# Antibody Fv design against a Vibrio PilZ domain-containing protein

Target (residues cited without a prefix): MGHSISTQTRQYYRLRYPKTERPRIKAWGQQFPVTEISEKGLRLLFSSEVKVGRGTEVEGVVILSSGESVEIKGEVLRLDGAELVIKLAEGPSLKHMTAEQIRIRKKYPGFFDSIKTKNESNRQAD

Starting Fv (H: heavy, L: light, each numbered sequentially): VH: EVQLLESGGGLVQPGGSLRLSCAASGFLFSDSDISWVRQAPGKGLEWVSAIWLPGGLTYYADSVKGRFTISRDNSKNTLYLQMNSLRAEDTAVYYCAKEGNNGDYWGQGTLVTVSS VL: DIQMTQSPSSLSASVGDRVTITCRASQSTHPFLNWYQQKPGKAPKLLIYATPNLVSGVPSRFSGSGSGTDFTLTISSLQPEDFATYYCQQVKHLFRFTFGQGTKVEIK

A model of the two together, with the target as the first chain:
Amino acid sequence: MGHSISTQTRQYYRLRYPKTERPRIKAWGQQFPVTEISEKGLRLLFSSEVKVGRGTEVEGVVILSSGESVEIKGEVLRLDGAELVIKLAEGPSLKHMTAEQIRIRKKYPGFFDSIKTKNESNRQAD
Amino acid sequence: EVQLLESGGGLVQPGGSLRLSCAASGFLFSDSDISWVRQAPGKGLEWVSAIWLPGGLTYYADSVKGRFTISRDNSKNTLYLQMNSLRAEDTAVYYCAKEGNNGDYWGQGTLVTVSS
Amino acid sequence: DIQMTQSPSSLSASVGDRVTITCRASQSTHPFLNWYQQKPGKAPKLLIYATPNLVSGVPSRFSGSGSGTDFTLTISSLQPEDFATYYCQQVKHLFRFTFGQGTKVEIK
Repeated sequence: MGHSISTQTRQYYRLRYPKTERPRIKAWGQQFPVTEISEKGLRLLFSSEVKVGRGTEVEGVVILSSGESVEIKGEVLRLDGAELVIKLAEGPSLKHMTAEQIRIRKKYPGFFDSIKTKNESNRQAD
Repeated sequence: EVQLLESGGGLVQPGGSLRLSCAASGFLFSDSDISWVRQAPGKGLEWVSAIWLPGGLTYYADSVKGRFTISRDNSKNTLYLQMNSLRAEDTAVYYCAKEGNNGDYWGQGTLVTVSS
Repeated sequence: DIQMTQSPSSLSASVGDRVTITCRASQSTHPFLNWYQQKPGKAPKLLIYATPNLVSGVPSRFSGSGSGTDFTLTISSLQPEDFATYYCQQVKHLFRFTFGQGTKVEIK
């Protein structure tokens, strides 16, 4: 990890959840499974035939695996298959992300590392 | 089959209290969000309160904050609305309603009348 | 809170008429706007959710449209069973949902 100059503060760790560990988000009067979360981004399964466009405002609450509730605010970037991609202006803290990563890593050894490798090969910073 | 049954309505004087109940069946109660919605006689619908059960989060309309309290008993699959410091403008039929992704379910309503 | 204004407040129409009800929000709610039907003495029933999506079992003569702040419920060919009051509802914000004041549809 090391002391890389300042670029680490702009790269937000993304946690991809195992299917059975997906938290719930309450937004738009509905509940959705959260497939991926970071300090600045969120993906949820959007099973509705509702069309949502870039810039649609999101205001909601995520219940993390710890039981803690996190208020989120953001906007839709795109629909990627069944996943709605959301850029967060308000989201989980680094502390929230660290606790979630540790819990998932302990319960699912190895799953987390393979997802992180895919994310780094697929995407750069948001 | 989803069912919601309200009870506990009645006549009460201003400043009084009532507790409404909403008995629920036919769905996973602990994974739900449920609202109270009221309708004054001859008037439109007004959302009153809701609870999102996975997070235990409660929400209230400004007109009832500090006077009404939403709560639940998971062992009885029952939602409650404790109404205190009642006012004439609280007179309404009170519905409980369950929201879903593709539809909704409402009870039959219970009438609350606040009158001297 | 987001204010919802419906128009008209009431209308009379004949069986077979095309009926249009509008709803305007004080700020953008698209696509998160629902339409309800309420018959006298009954609880409301959701017809349309998230702007154009018909609830299963709702007749295809009902349709919803709109964007931004302006939304429309259309009944393409009014039937006798459509006599009711119709409400729009915004569901954009977490649990701060608001309803329009309602539109009463009377059959001539």

All structures and binding effects here are model predictions, not experimental measurements.

## 1. H:P54L + L:Y49H + L:R96S

H:P54 in CDR-H2 grazes Q31, framework residue L:Y49 packs against V50, and L:R96 in CDR-L3 forms a salt bridge with E59. The mutant shows no predicted change in binding, so the starting design remains the incumbent.

H:L54 reaches R24 and I63, but L:H49 only brushes Q30 and L:S96 makes no stable contact. The salt bridge from H:D31 to R24 also goes. New packing may offset these losses.

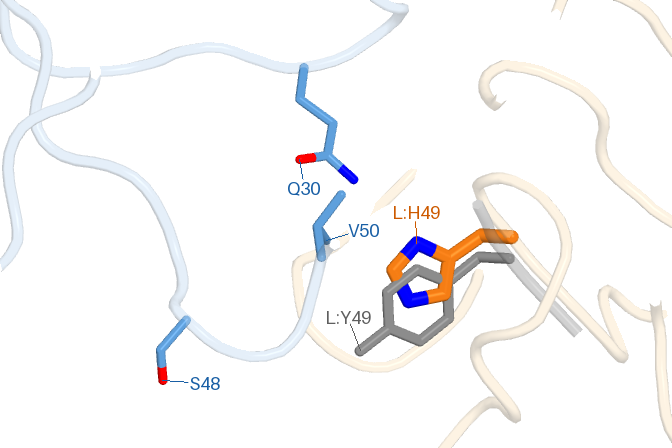
L:Y49H near Q30, S48 and V50, with the old side chain gray, the new one orange and target residues blue. The close-ups each come from a single predicted structure, whose polar contacts are dashed; the description keeps to bonds found in a majority of the models.

## 2. H:S32Q + H:W52H + H:Y59F

H:S32 in CDR-H1 skims Q31. In CDR-H2, H:Y59 skims V61, while H:W52 lies against R24, I25, K26, Q31, V61 and I63 and hydrogen-bonds to Q31. By the score, the mutant is level with the incumbent, which stays.

The smaller H:H52 keeps V61 and I63 and hydrogen-bonds to S69, as does the H:G55 backbone. These bonds may compensate for the lost tryptophan surface. H:Q32 and H:F59 make little or no contact.

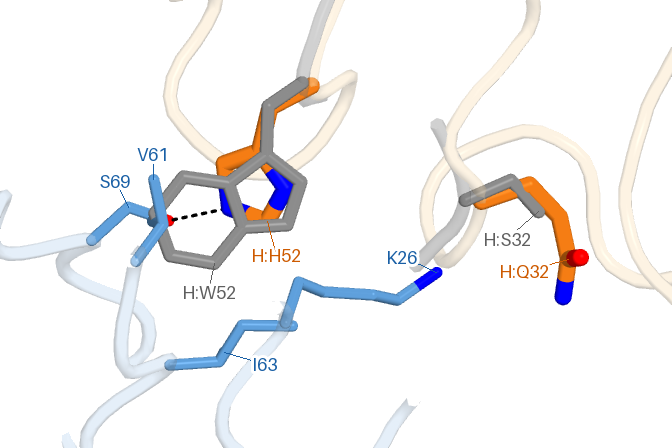
H:W52H and H:S32Q with K26, V61, I63 and S69, the old binder laid onto the new pose.

## 3. L:A50W + L:K92L + L:L94D

L:A50 in CDR-L2 sits against V50. In CDR-L3, L:K92 pairs with E57, and L:L94 packs against K26, G60 and V61. The result is a predicted loss, and the mutant is dropped.

The model cannot place it reliably. Crowding by tryptophan, removal of a salt bridge and a carboxylate on a largely nonpolar patch are all plausible causes.

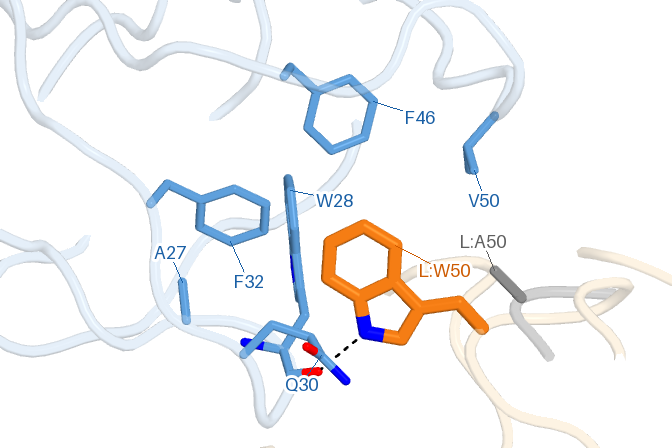
L:A50W with target residues A27, W28, Q30, F32, F46 and V50.

## 4. H:S32K

H:S32 has only slight contact with Q31. Lysine here leaves the design about as likely to bind, by the model, and is not kept.

H:K32 also just grazes Q31. Neighboring H:D31 loses its salt bridge to R24, which suggests that this pair is dispensable.

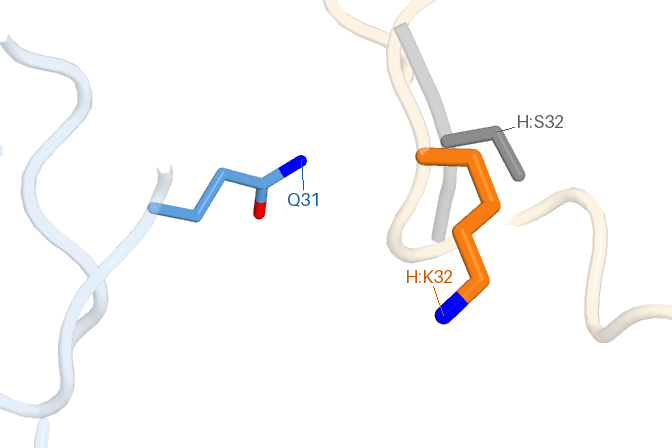
H:S32K beside Q31.

## 5. L:L94F

L:L94 rests on K26, G60 and V61. Phenylalanine is predicted to boost binding, and this mutant becomes the incumbent.

The ring keeps all three contacts and adds E59 and E71. L:H93 now packs against E59, though L:F95 leaves K26. Glycine has no side chain, so G60 probably offers a flat surface that a ring covers better than leucine does.

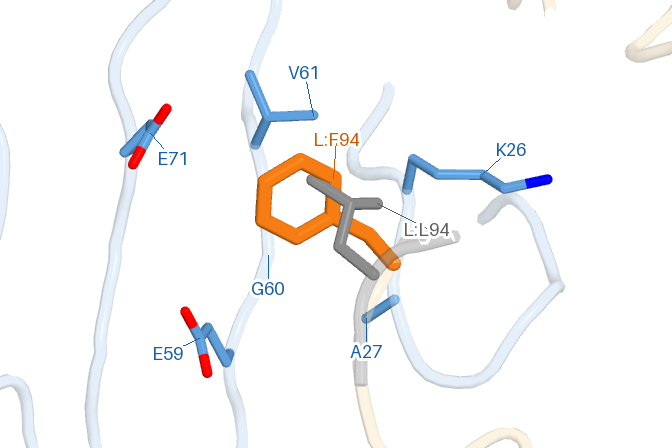
L:L94F with K26, A27, E59, G60, V61 and E71.

## 6. H:Y59R

H:Y59 makes only glancing contact with V61. Arginine brings a large predicted loss and is rejected.

H:R59 forms a salt bridge with E71, but the pose shifts. H:W52 leaves R24 and I25, and H:D31 loses its backbone hydrogen bond to Q31. The new charge pair may come at the expense of the overall fit.

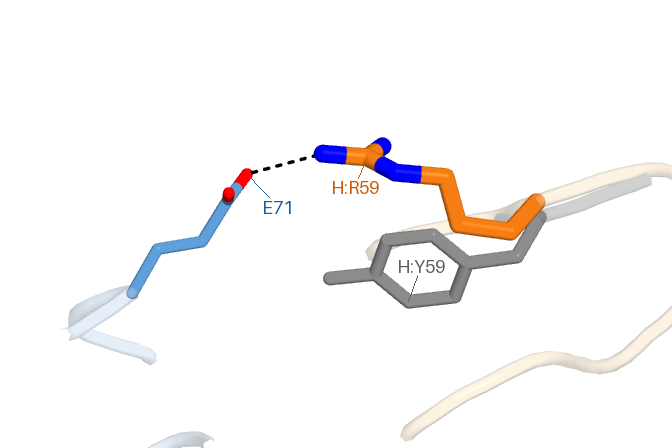
H:Y59R and E71, the old binder laid onto the new pose.

## 7. L:F94R

L:F94 covers K26, E59, G60, V61 and E71. With arginine the design is far less likely to bind, by the model, so phenylalanine stays.

No dependable pose emerges. Despite the two nearby glutamates, this site seems to need nonpolar cover, consistent with the results for leucine and the aspartate-containing mutant.

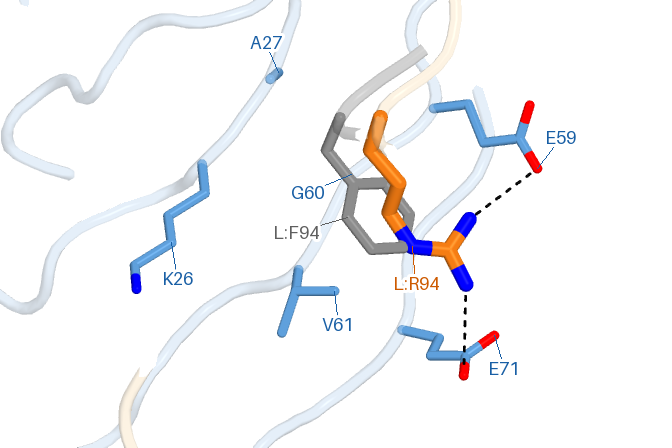
L:F94R with K26, A27, E59, G60, V61 and E71.

## 8. H:L57P + L:H30Y + L:K92F

H:L57 in CDR-H2 packs against V61, I63 and S69. L:H30 in CDR-L1 brushes T56, and L:K92 pairs with E57. The mutant is inferior by the score and is set aside.

In a shifted pose, H:P57 meets E71, L:Y30 meets V50, and L:F92 lies against T56 and E57 with no salt bridge. Losing the leucine packing or the charge pair could explain the result.

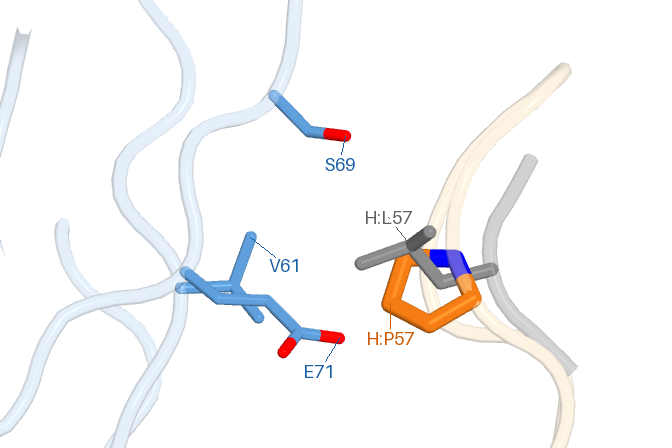
H:L57P with V61, S69 and E71, the old binder laid onto the new pose.

## 9. L:Y49F

L:Y49 packs against V50. Removing its hydroxyl is predicted to diminish binding sharply, so tyrosine is retained.

L:F49 has no lasting target contact, and both H:D31 and H:W52 lose R24. The contacts do not explain so large an effect, especially since histidine was tolerated here in mutant 1.

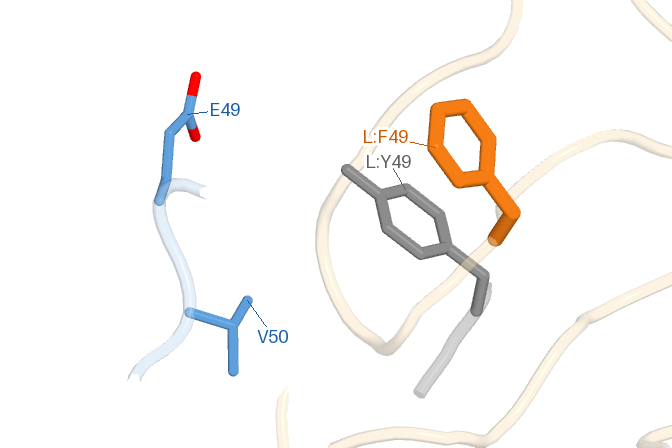
L:Y49F near E49 and V50.

## 10. L:F32M + L:V91F + L:F97S

L:F32 in CDR-L1 packs against W28, V50 and V52. In CDR-L3, L:V91 grazes W28 and G29, and L:F97 rests on G29. The mutant is far inferior by the score, and the incumbent stands.

L:M32 contacts W28, F46 and V50, L:F91 packs against W28 and G29, and L:S97 loses touch. The pose shifts, costing heavy-chain contacts with R24 and Q31. Redistributing bulk around the W28 loop may spoil the fit, though no single substitution can be blamed.

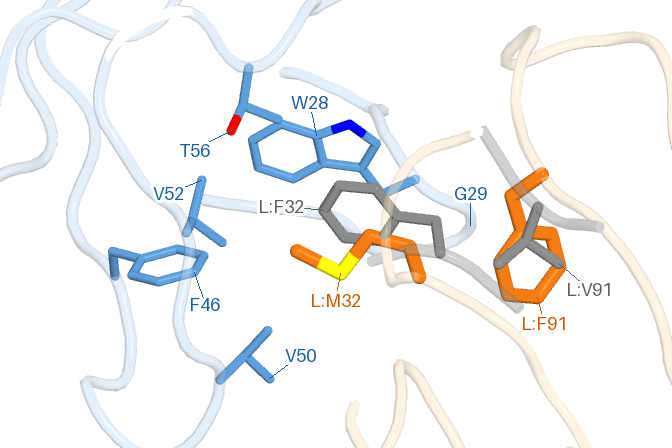
L:F32M and L:V91F with W28, G29, F46, V50, V52 and T56.

## 11. L:N53D

L:N53 in CDR-L2 lightly touches E49 and V50. Aspartate gives a steep predicted loss and is discarded.

The mutant's pose is uncertain. Because the two side chains are nearly the same size, repulsion from E49 is a likely cause.

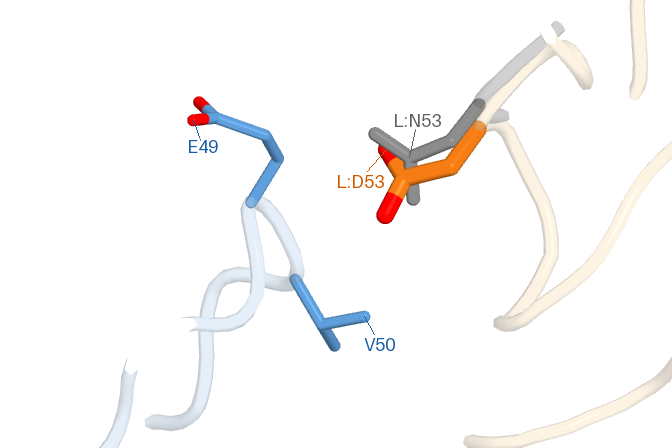
L:N53D near E49 and V50, the mutant laid onto the earlier design's pose.

## 12. H:L57S

H:L57 lies on V61, I63 and S69. The serine mutant is less likely to bind, by the model, and leucine stays.

H:S57 hydrogen-bonds to S69 but gives up the packing, and H:W52 slips off R24 and I25. One polar bond apparently cannot replace hydrophobic cover here, a reading that also fits the proline in mutant 8.

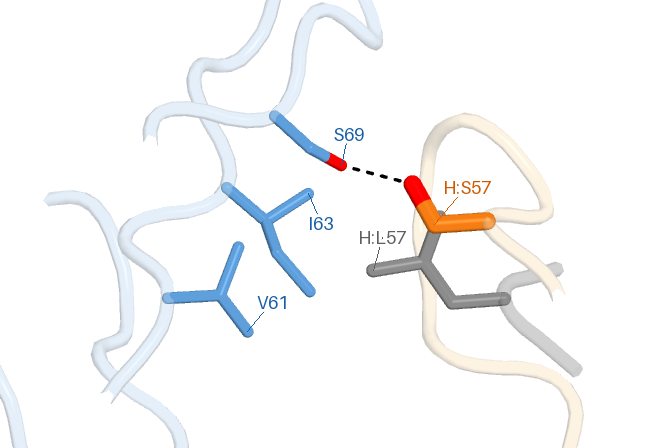
H:L57S with V61, I63 and S69.

## 13. H:P54I + H:N101L + L:V91L

H:P54 skims R24, Q31 and I63, H:N101 in CDR-H3 has no stable contact, and L:V91 grazes W28 and G29. Together the substitutions yield a predicted gain, and all three enter the incumbent.

H:I54 packs against R24 and I63, L:L91 packs against W28, and H:L101 brushes Q30. H:D33 gains a hydrogen bond to Q31, while L:H93 and L:F94 lose their packing on E59. Filling loose spots with aliphatic side chains probably helps, but the contributions cannot be separated.

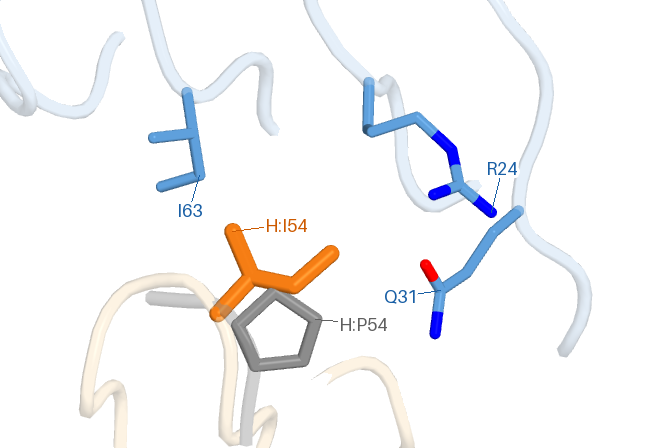
H:P54I with R24, Q31 and I63.

## 14. H:L53F + L:H93R + L:F95A

H:L53 in CDR-H2 makes no steady contact. In CDR-L3, L:H93 skims E59 and L:F95 packs against K26. This mutant is superior by the score and takes over as the incumbent.

H:F53 packs against Q31, L:R93 forms a salt bridge with E59, and L:A95 makes no lasting contact. CDR-H3 engages too: H:E99 pairs with K26, H:G100 makes a backbone-to-backbone hydrogen bond with G29, and H:L101 reaches V50. These additions seem to outweigh the loss of H:D31's bonds to R24 and Q31, though the credit belongs to the set.

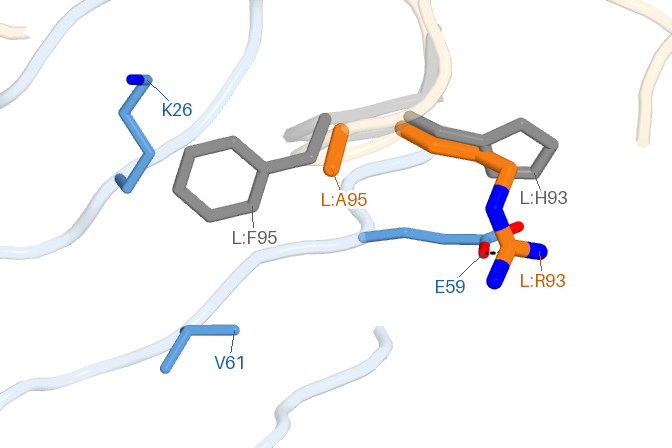
L:H93R and L:F95A with K26, E59 and V61.

## 15. L:P31L

L:P31 in CDR-L1 lightly touches V50, K51 and T56. Leucine is predicted to diminish binding greatly and is not adopted.

L:L31 only grazes K51, while L:Y49 loses V50 and L:L91 loses W28. In this sequence context, replacing proline may unsettle the neighboring light-chain packing.

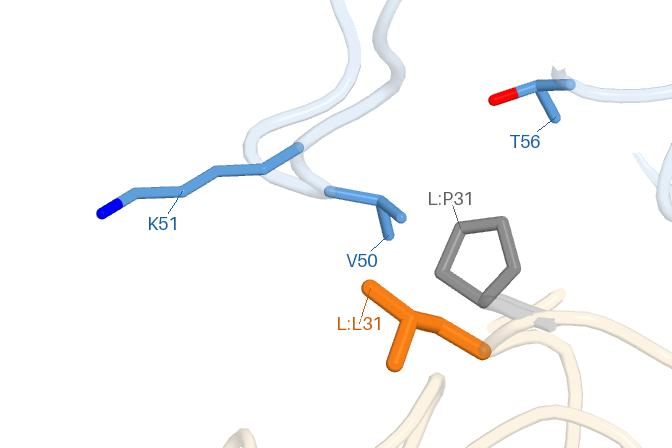
L:P31L near V50, K51 and T56.

## 16. H:W52F + L:P31L + L:T51A

H:W52 packs against K26, V61 and I63, L:P31 skims V50, K51 and T56, and L:T51 in CDR-L2 has no stable contact. There is no clear predicted gain or loss, so the incumbent is unchanged.

H:F52 keeps K26 and V61, and L:A51 stays out of contact. L:L31 now packs against V50, and L:H30 hydrogen-bonds to the K51 backbone, but CDR-H3 loses its contacts with G29 and V50. Proline at L:31 is thus not essential. Either companion substitution may be what accommodates the leucine.

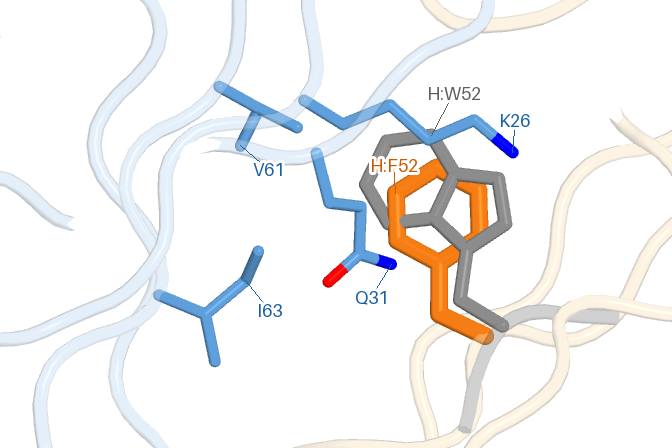
H:W52F with K26, Q31, V61 and I63.

## Final design

Mutant 14 is the best overall, with a large predicted gain over the start and a confidently modelled interface. It carries H:L53F + H:P54I + H:N101L + L:V91L + L:H93R + L:L94F + L:F95A.

Final sequence: VH: EVQLLESGGGLVQPGGSLRLSCAASGFLFSDSDISWVRQAPGKGLEWVSAIWFIGGLTYYADSVKGRFTISRDNSKNTLYLQMNSLRAEDTAVYYCAKEGLNGDYWGQGTLVTVSS VL: DIQMTQSPSSLSASVGDRVTITCRASQSTHPFLNWYQQKPGKAPKLLIYATPNLVSGVPSRFSGSGSGTDFTLTISSLQPEDFATYYCQQLKRFARFTFGQGTKVEIK

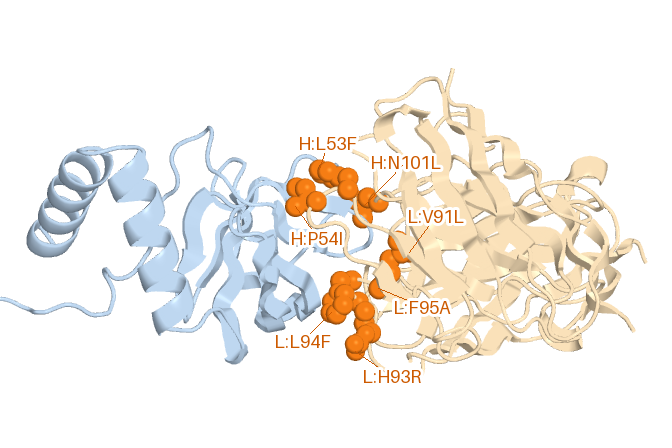
The final complex, target pale blue and binder pale orange, with side chains that differ from the start as orange spheres.

## What the target wants

The predictions favor hydrophobic cover on two patches. On the strand surface around G60, V61 and I63, they favor an aromatic at L:94, the best-isolated gain, alongside a ring at H:52 and aliphatic residues at H:54 and H:57. H:F53 covers nearby Q31. Around W28, G29 and V50, the packing comes from aromatic L:F32, L:Y49 and L:F97, aliphatic L:L91 and H:L101, and small L:A50.

Complementary charges complete the favored interface: acidic H:D33 and H:E99 face K26, while basic L:K92 and L:R93 face the E57 and E59 pair.

The predictions disfavor charge at L:94, an acid at L:53 beside E49, serine at H:57, and arginine at H:59 despite its salt bridge. L:Y49F and L:P31L are each costly alone, although both positions tolerate change in some combinations.